Side-chain replacements in an antibody Fv modelled against a DUF3565 protein

The target was a DUF3565 domain-containing protein from Hyphomicrobiales, possibly a single domain of a longer chain. Its site consisted mainly of loops, where exposed backbone lay among hydrophobic and acidic side chains.

Target sequence: MWRLVVEAPFEEDIELAVIDDEGIHALIFPCQRLSGGWANALTGEMLEVHPTHWRAWKMQRCDACDLH

The binder was an antibody Fv with a heavy chain (HC) and a light chain (LC), each numbered sequentially. Residues without a chain label belong to the target.

Starting design: VH: QVQLQQPGAELVKPGASVKLSCKASGYTFTYFYIHWVKQRPGRGLEWIGRIRPDSGKAKYNEKFKSKATLTVDKPSSTAYMQLSSLTSEDSAVYYCARLEMTEEISEWYWGQGTTVTVSS VL: QAVVTQESALTTSPGETVTLTCRSSTGDIADRYYPNWVQEKPDHLFTGLIGGANNRSPGVPARFSGSLIGNKAALTITGAQTEDEAIYFCALLNTDGLVFGGGTKLTVL

Modelled complex:
């Protein structure tokens, strides 16, 4: 469930997105909220992004493990 | 051009400490983690830890928590690793490394490594 | 802590296709890690090859490709060349850190 970015917790692995009239535009790597802004949680890179929404990060699930 | 410069060698006595340096250039030092990696002949690579230079906060491999201390000096764009209570098991090559990753690129930048020899 | 397992050694010939594999003791690489393949050549020359499933680093030849399904990350060299003789490390990355495999020594005869 997507939540407003102002509610994002600090120093936790999160998914960040811009949600607009064209849809959900999410970053493909885990991110973190820091006092100085947003960072890529895998590389430490400080990002120049303007997200609108956040949710807890989940690694991609294995589709081959599903019963379909 | 991204570079991580390390001194080539350190000779130290058992029981002492050593502080290894990694000078970064060619990018914004505070923007990326610096990782530290240990290599002994025939024993592969071991991740020691990494540090966020902006905050100085580090994460460590549990095996190295009591051995290694990671720090940075932001004005000189230099990361440091102190190894304490040296024994022969600490004789190894130590590397610093940085990862850059986008949707299209995944690239590691490695220092040349510092060979630490703990005298008998 | 996860143990990352790779073949200790493989031998191939120029022009052949060879696949190196990487598995985690915790069961599911794809669900937990961003795998990385790193090449070591003589005199401690390290080069990153592939990150994630199949993202080649700049300048890495197209004969190197990766795959990731479940608990198997693989590096495939299609048409091996003599300069590909090296040690290849699998490194599993997540937000907590990095775990290396033991490395695979590839010999090209």

At the outset, the HC CDR loops lay along the target segment from A41 to M46, while LC CDR3 met D13, P30, A41 and L42. Each round was compared with the template, the best design up to that point. All structures and outcomes described here were predicted by modelling, and none was checked by experiment.

Round 1. HC F to W at position 32 was combined with LC N to T at position 54. The phenylalanine, in CDR1, had rested against E45, whereas the CDR2 asparagine had no consistent contact. The variant ranked better and became the template. HC W32 reached T43 as well as E45, while LC T54 still made no lasting contact. The broader indole ring was the likelier cause, although the replacements were not separated.

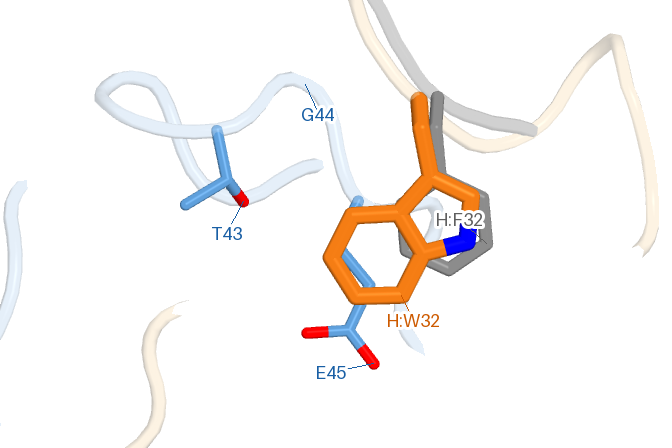
HC F to W at position 32 beside T43, G44 and E45, with the old side chain gray, the new one orange and target residues blue. Only one of the repeated predictions is pictured each time, with dashes for its possible hydrogen bonds; the text counts only contacts that most of the models share.

Round 2. The HC received T to Y at position 30 and Y to Q at position 33. HC T30 had only grazed M46, but HC Y33 had covered A41 through G44, hydrogen bonding to the backbone of A41 and, through its own backbone, to that of T43. The calculation strongly disfavored the pair, and no reliable binding pose emerged. Glutamine probably could not supply the ring's flat packing surface, though added bulk at HC position 30 may have contributed.

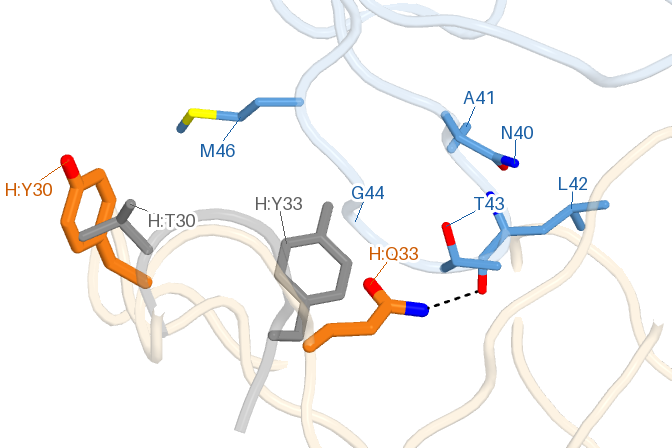
HC Y to Q at position 33 and T to Y at position 30, with N40 through G44 and M46.

Round 3. HC Y to D at position 33 and R to S at position 52 accompanied LC N to L at position 94. The tyrosine had covered A41 through G44, the CDR2 arginine had leaned on L34 and hydrogen bonded to the G44 backbone, and the asparagine had brushed L42. This design ranked far worse and could not be placed confidently. Shortening both HC side chains plausibly stripped away packing and put a carboxylate near backbone carbonyls.

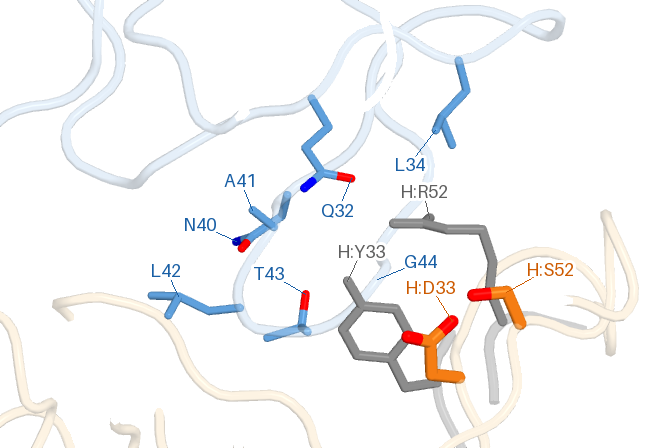
HC Y to D at position 33 and R to S at position 52, overlaid on the template pose near L34 and A41 through G44.

Round 4. In the LC, Y to E at position 33 was paired with N to L at position 94. The original residues had made only glancing contact with M59 and L42, respectively. Binding was predicted to weaken greatly, and the pose became uncertain. Such marginal contacts did not explain the loss; either residue may have supported the shape of its loop.

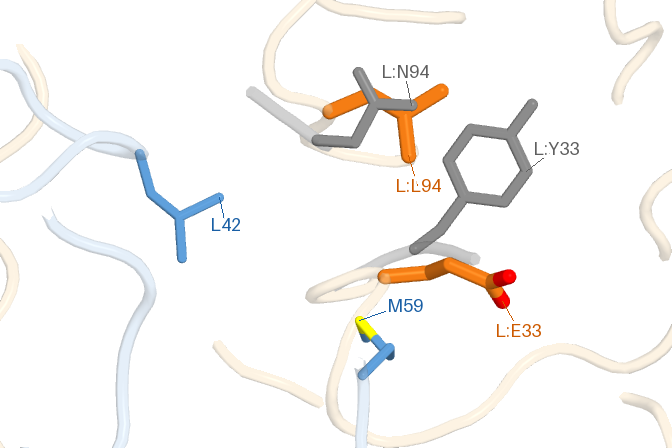
LC Y to E at position 33 and N to L at position 94, overlaid on the template pose near L42 and M59.

Round 5. The sole replacement was HC W to Y at position 32, where tryptophan had spanned T43 and E45. It ranked worse. Tyrosine retained E45 but, like the original phenylalanine, missed T43. This isolated comparison suggested that the reach of the fused ring mattered beyond aromatic character alone.

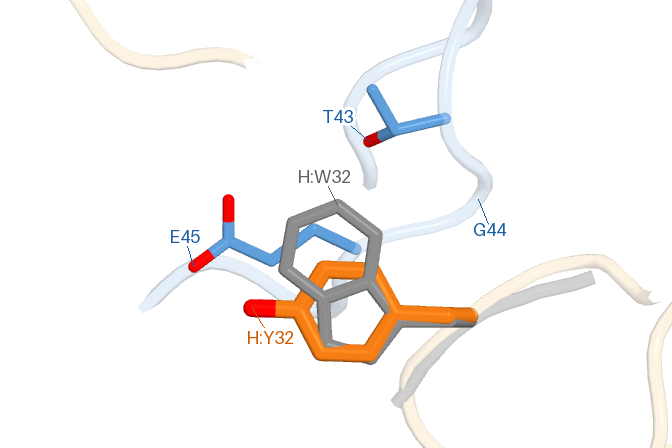
HC W to Y at position 32, beside T43, G44 and E45.

Round 6. HC Y to F at position 33 was tested with LC A to N at position 30 and T to Q at position 54. The tyrosine had hydrogen bonded to the A41 backbone, the alanine had skimmed M59, and the threonine had no persistent contact. The combination was disfavored. HC F33 preserved the packing and the T43 backbone pairing, but lacked the hydroxyl for A41, and HC Y31 lost its backbone bond to M46. LC N30 bonded to the M59 backbone, and LC R32 gained an E15 salt bridge and contacts with W57 and K58. These peripheral gains apparently did not offset the central losses.

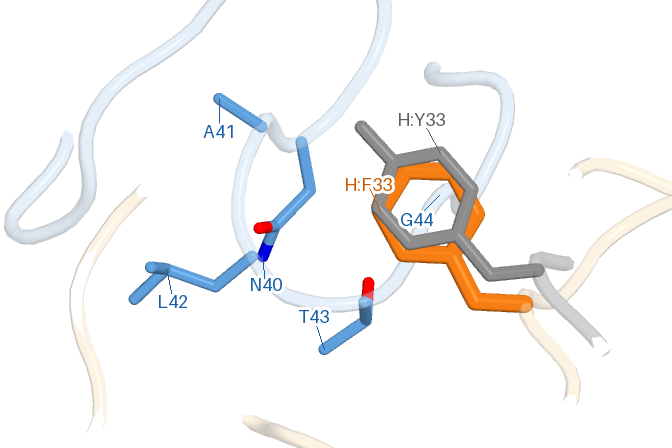
HC Y to F at position 33, against N40 through G44.

Round 7. The HC replacements were Y to S at position 31 and R to S at position 52. HC Y31 had packed against M46 and paired backbones with E45 and M46, while HC R52 had engaged L34 and G44. The result ranked far worse, without a dependable pose. Serine was probably too short to replace either side chain, but the loss could not be apportioned.

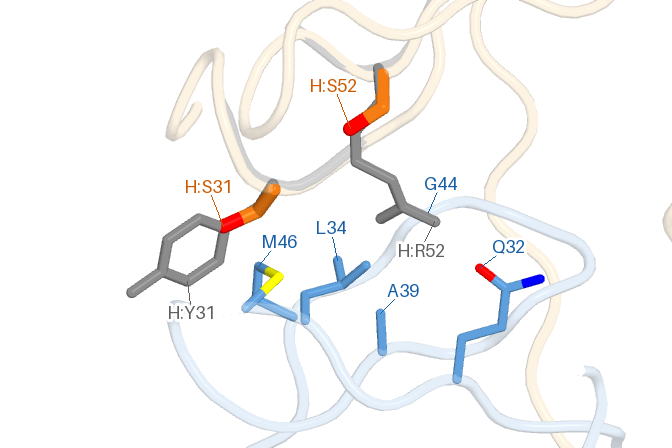
HC Y to S at position 31 and R to S at position 52, near L34, G44 and M46.

Round 8. HC Y to N at position 31 and W to F at position 32 were joined by LC D to E at position 31. The HC residues had together contacted T43, E45 and M46, and the aspartate had lain at the edge of M59 and R61. Weaker binding was predicted. HC N31 kept the tyrosine's contacts and LC E31 remained marginal, but HC F32 lost T43, making the smaller ring a likely contributor.

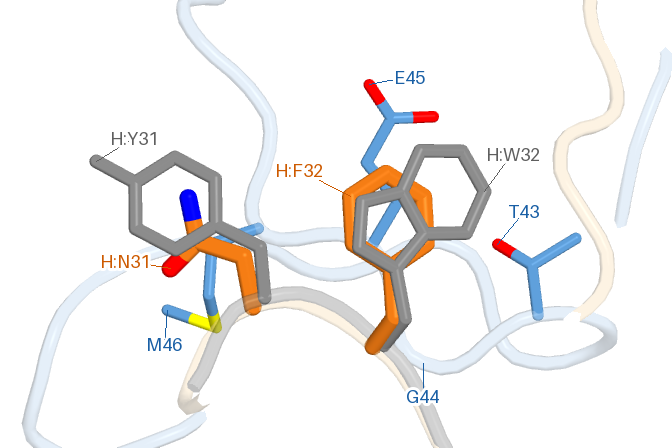
HC Y to N at position 31 and W to F at position 32, along T43 through M46.

Round 9. A single replacement, HC I to T at position 105, altered a CDR3 residue with no regular target contact. The calculation favored it, and it was carried into the template. Threonine likewise stayed clear of the target, so contacts offered no explanation. A smaller, polar side chain may have suited the loop's surroundings.

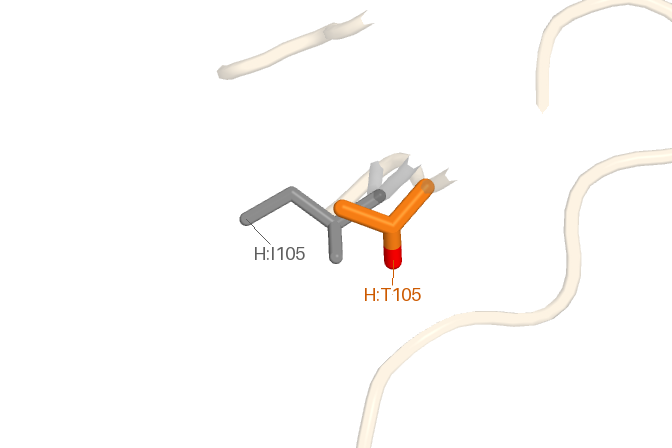
HC I to T at position 105, with no target residue near enough to be drawn.

Round 10. HC T to S at position 30 came with LC R to Y at position 32 and Y to K at position 34. The threonine and arginine had lightly touched M46 and M59, respectively, while LC Y34 had nestled against L42 and M59. The design ranked far worse, and its placement was unresolved. A charged lysine seemed ill suited to that hydrophobic patch, although it was not tested alone.

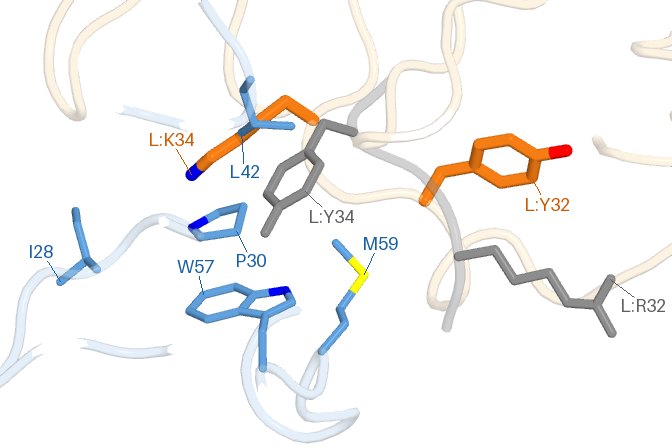
LC Y to K at position 34 and R to Y at position 32, near P30, L42, W57 and M59.

Round 11. This round combined HC Y to R at position 31, HC D to K at position 54 and LC L to W at position 93. The tyrosine had held E45 and M46, the aspartate had no steady partner, and the leucine had rested on L42. Binding was predicted to weaken sharply. In a shifted pose, HC R31 formed a salt bridge with E45 but gave up the backbone pairing and M46 packing, and HC Y33 lost its A41 bond. LC W93 still met L42. Even with a further salt bridge, from HC K59 to D13, charge pairing seemed a poor exchange for the original fit.

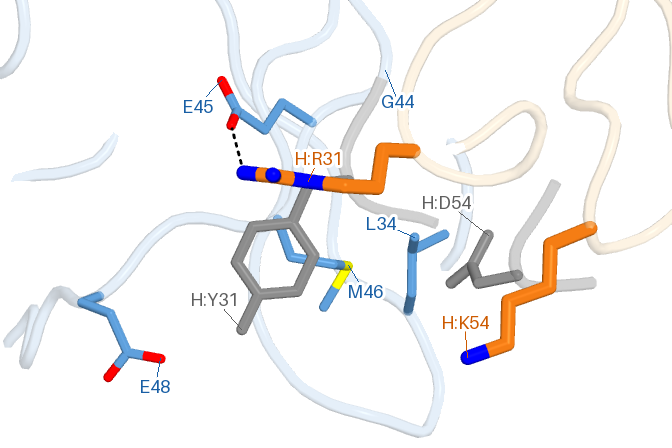
HC Y to R at position 31 and D to K at position 54, near L34, E45, M46 and E48.

Round 12. HC Y to D at position 31 was introduced with LC D to E at position 31 and Y to F at position 34. HC Y31 had engaged E45 and M46, LC D31 had grazed M59, and LC Y34 had contacted L42 and M59. The variant ranked worse, and its pose moved. LC F34 reached P30 and W57 while keeping L42, but left M59. HC D31 preserved the tyrosine's contacts, though its charge may have been unwelcome beside E45.

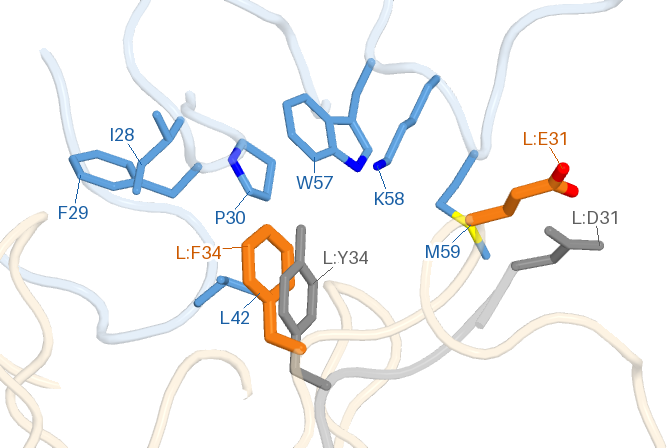
LC Y to F at position 34 and D to E at position 31, near P30, L42, W57 and M59.

Round 13. The CDR3 loops received HC M to Y at position 101 and LC D to E at position 96. The methionine had packed against L42, and the aspartate had no stable contact. The pair was disfavored by the calculation. HC Y101 added F29, LC Y34 gained P30, and LC E96 remained unengaged, so the contacts did not account for the decline.

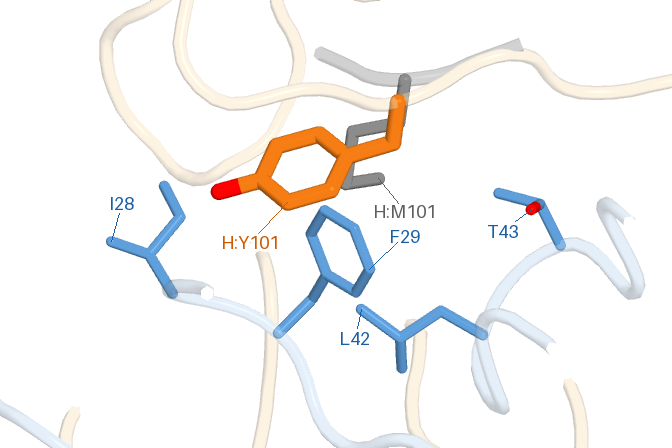
HC M to Y at position 101, beside I28, F29, L42 and T43.

Round 14. HC M to Y at position 101 was combined with LC A to G at position 30 and Y to F at position 34. The methionine had touched L42, the alanine had brushed M59 and Q60, and LC Y34 had met L42 and M59. Binding was predicted to strengthen, and all three replacements entered the template. HC Y101 contacted I28, F29 and L42 and made a backbone hydrogen bond with N40, while LC F34 spanned P30, L42, W57 and M59. LC G30 remained peripheral, but R61 gained a salt bridge to LC D28 and a hydrogen bond to the LC G70 backbone. HC Y33 lost its A41 packing but kept the hydrogen bond. Both new rings had appeared separately in disfavored designs, so the gain may have depended on their fitting together, perhaps eased by glycine.

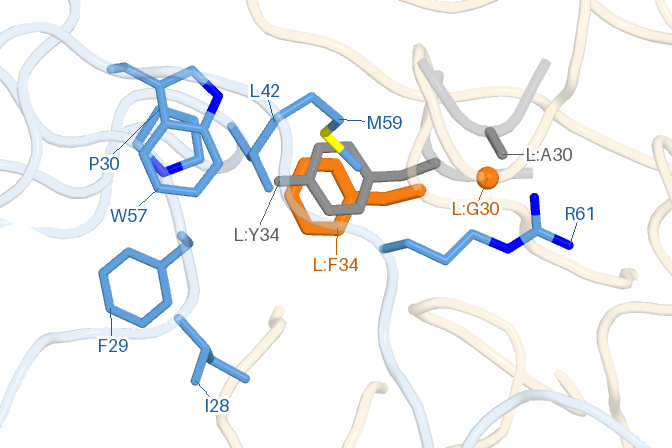
LC Y to F at position 34 and A to G at position 30, near P30, L42, W57, M59 and R61.

Round 15. The HC received Y to D at position 33, R to W at position 52 and E to L at position 100. The tyrosine had lain along A41 through G44, the arginine had contacted L34 and G44, and the glutamate had skimmed T43. The set was heavily disfavored and yielded no trustworthy pose. Tryptophan offered bulk, but probably could neither reproduce arginine's hydrogen bonding nor compensate for the missing tyrosine.

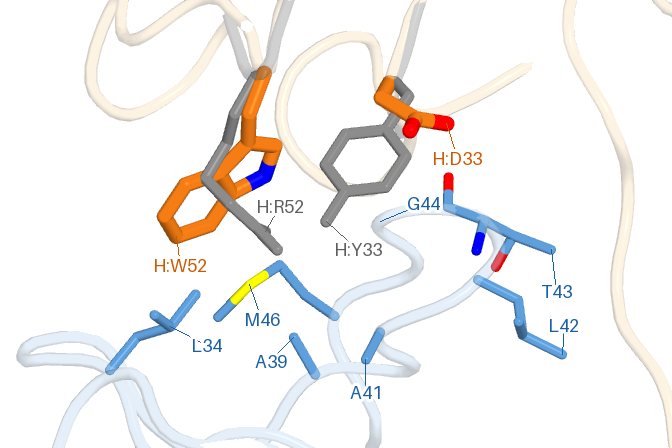
HC R to W at position 52 and Y to D at position 33, overlaid on the template pose near L34 and A41 through G44.

Round 16. HC Y to T at position 31 and Y to R at position 33 accompanied LC D to A at position 28. The tyrosines had together tracked A41 through M46, and the aspartate had paired with R61. The design ranked far worse, with no convincing placement. Alanine could not form the salt bridge, and flexible arginine presumably substituted poorly for the central ring.

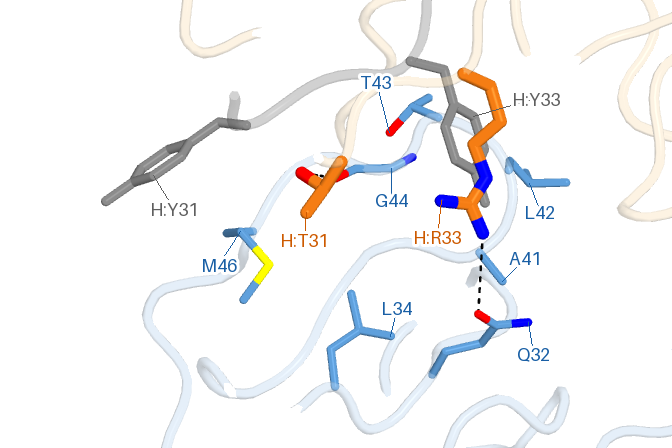
HC Y to R at position 33 and Y to T at position 31, near A41 through G44 and M46.

Round 17. HC W to F at position 32 was tried with LC D to L at position 31 and T to S at position 95. The tryptophan had covered T43 and E45, the aspartate had grazed M59 and R61, and the threonine had hydrogen bonded to D13 while packing against D13, P30 and A41. The calculation disfavored this variant. LC L31 settled against R61, but HC F32 again missed T43. LC S95 kept the hydrogen bond yet packed only against A41, suggesting a role for threonine's methyl group.

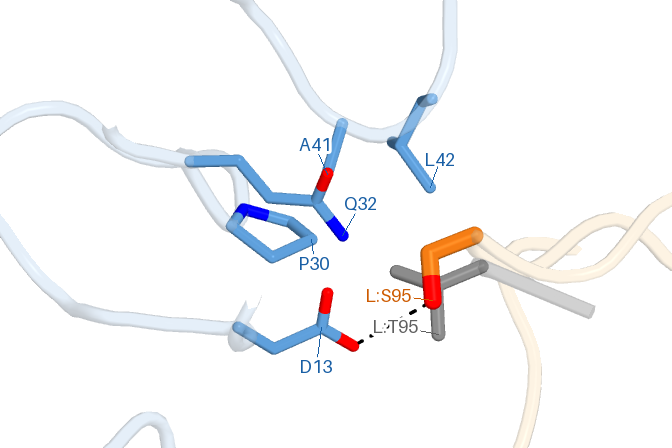
LC T to S at position 95, near D13, P30, A41 and L42.

The best design was the template from round 14, which ranked far better than the start. It carried HC W32, Y101 and T105 together with LC G30, F34 and T54. Its interface was predicted with moderate confidence and also included LC A53 and T54 against C65, and the LC framework residues L68 and I69 along C65 and L67.

Final design: VH: QVQLQQPGAELVKPGASVKLSCKASGYTFTYWYIHWVKQRPGRGLEWIGRIRPDSGKAKYNEKFKSKATLTVDKPSSTAYMQLSSLTSEDSAVYYCARLEYTEETSEWYWGQGTTVTVSS VL: QAVVTQESALTTSPGETVTLTCRSSTGDIGDRYFPNWVQEKPDHLFTGLIGGATNRSPGVPARFSGSLIGNKAALTITGAQTEDEAIYFCALLNTDGLVFGGGTKLTVL

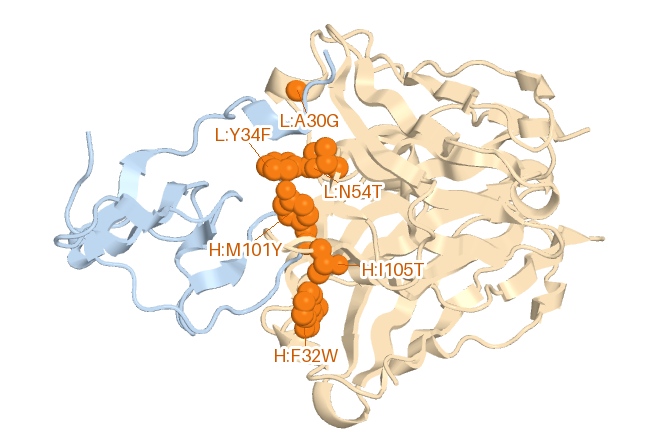
The final complex, with the target pale blue, the binder pale orange and side chains that differ from the start as orange spheres.

Overall, the predictions favored a binder that followed the target backbone from A41 to M46 and surrounded L42 with hydrophobic side chains. HC position 33 called for tyrosine, offering both a ring and a hydroxyl, and HC position 32 for tryptophan, which reached T43. Tyrosine at HC position 31 and arginine at HC position 52 were best retained, although their replacements were never tested alone. HC Y101 and LC F34 were favored in combination with LC G30, covering the patch formed by I28, F29, P30, L42, W57 and M59. Around this core, the preferred design kept LC T95 against D13, LC D28 paired with R61 and HC K57 paired with E11. The calculations disfavored designs with smaller rings at HC position 32, non-aromatic residues at HC position 33 or lysine at LC position 34, and those that traded central backbone hydrogen bonds for new salt bridges.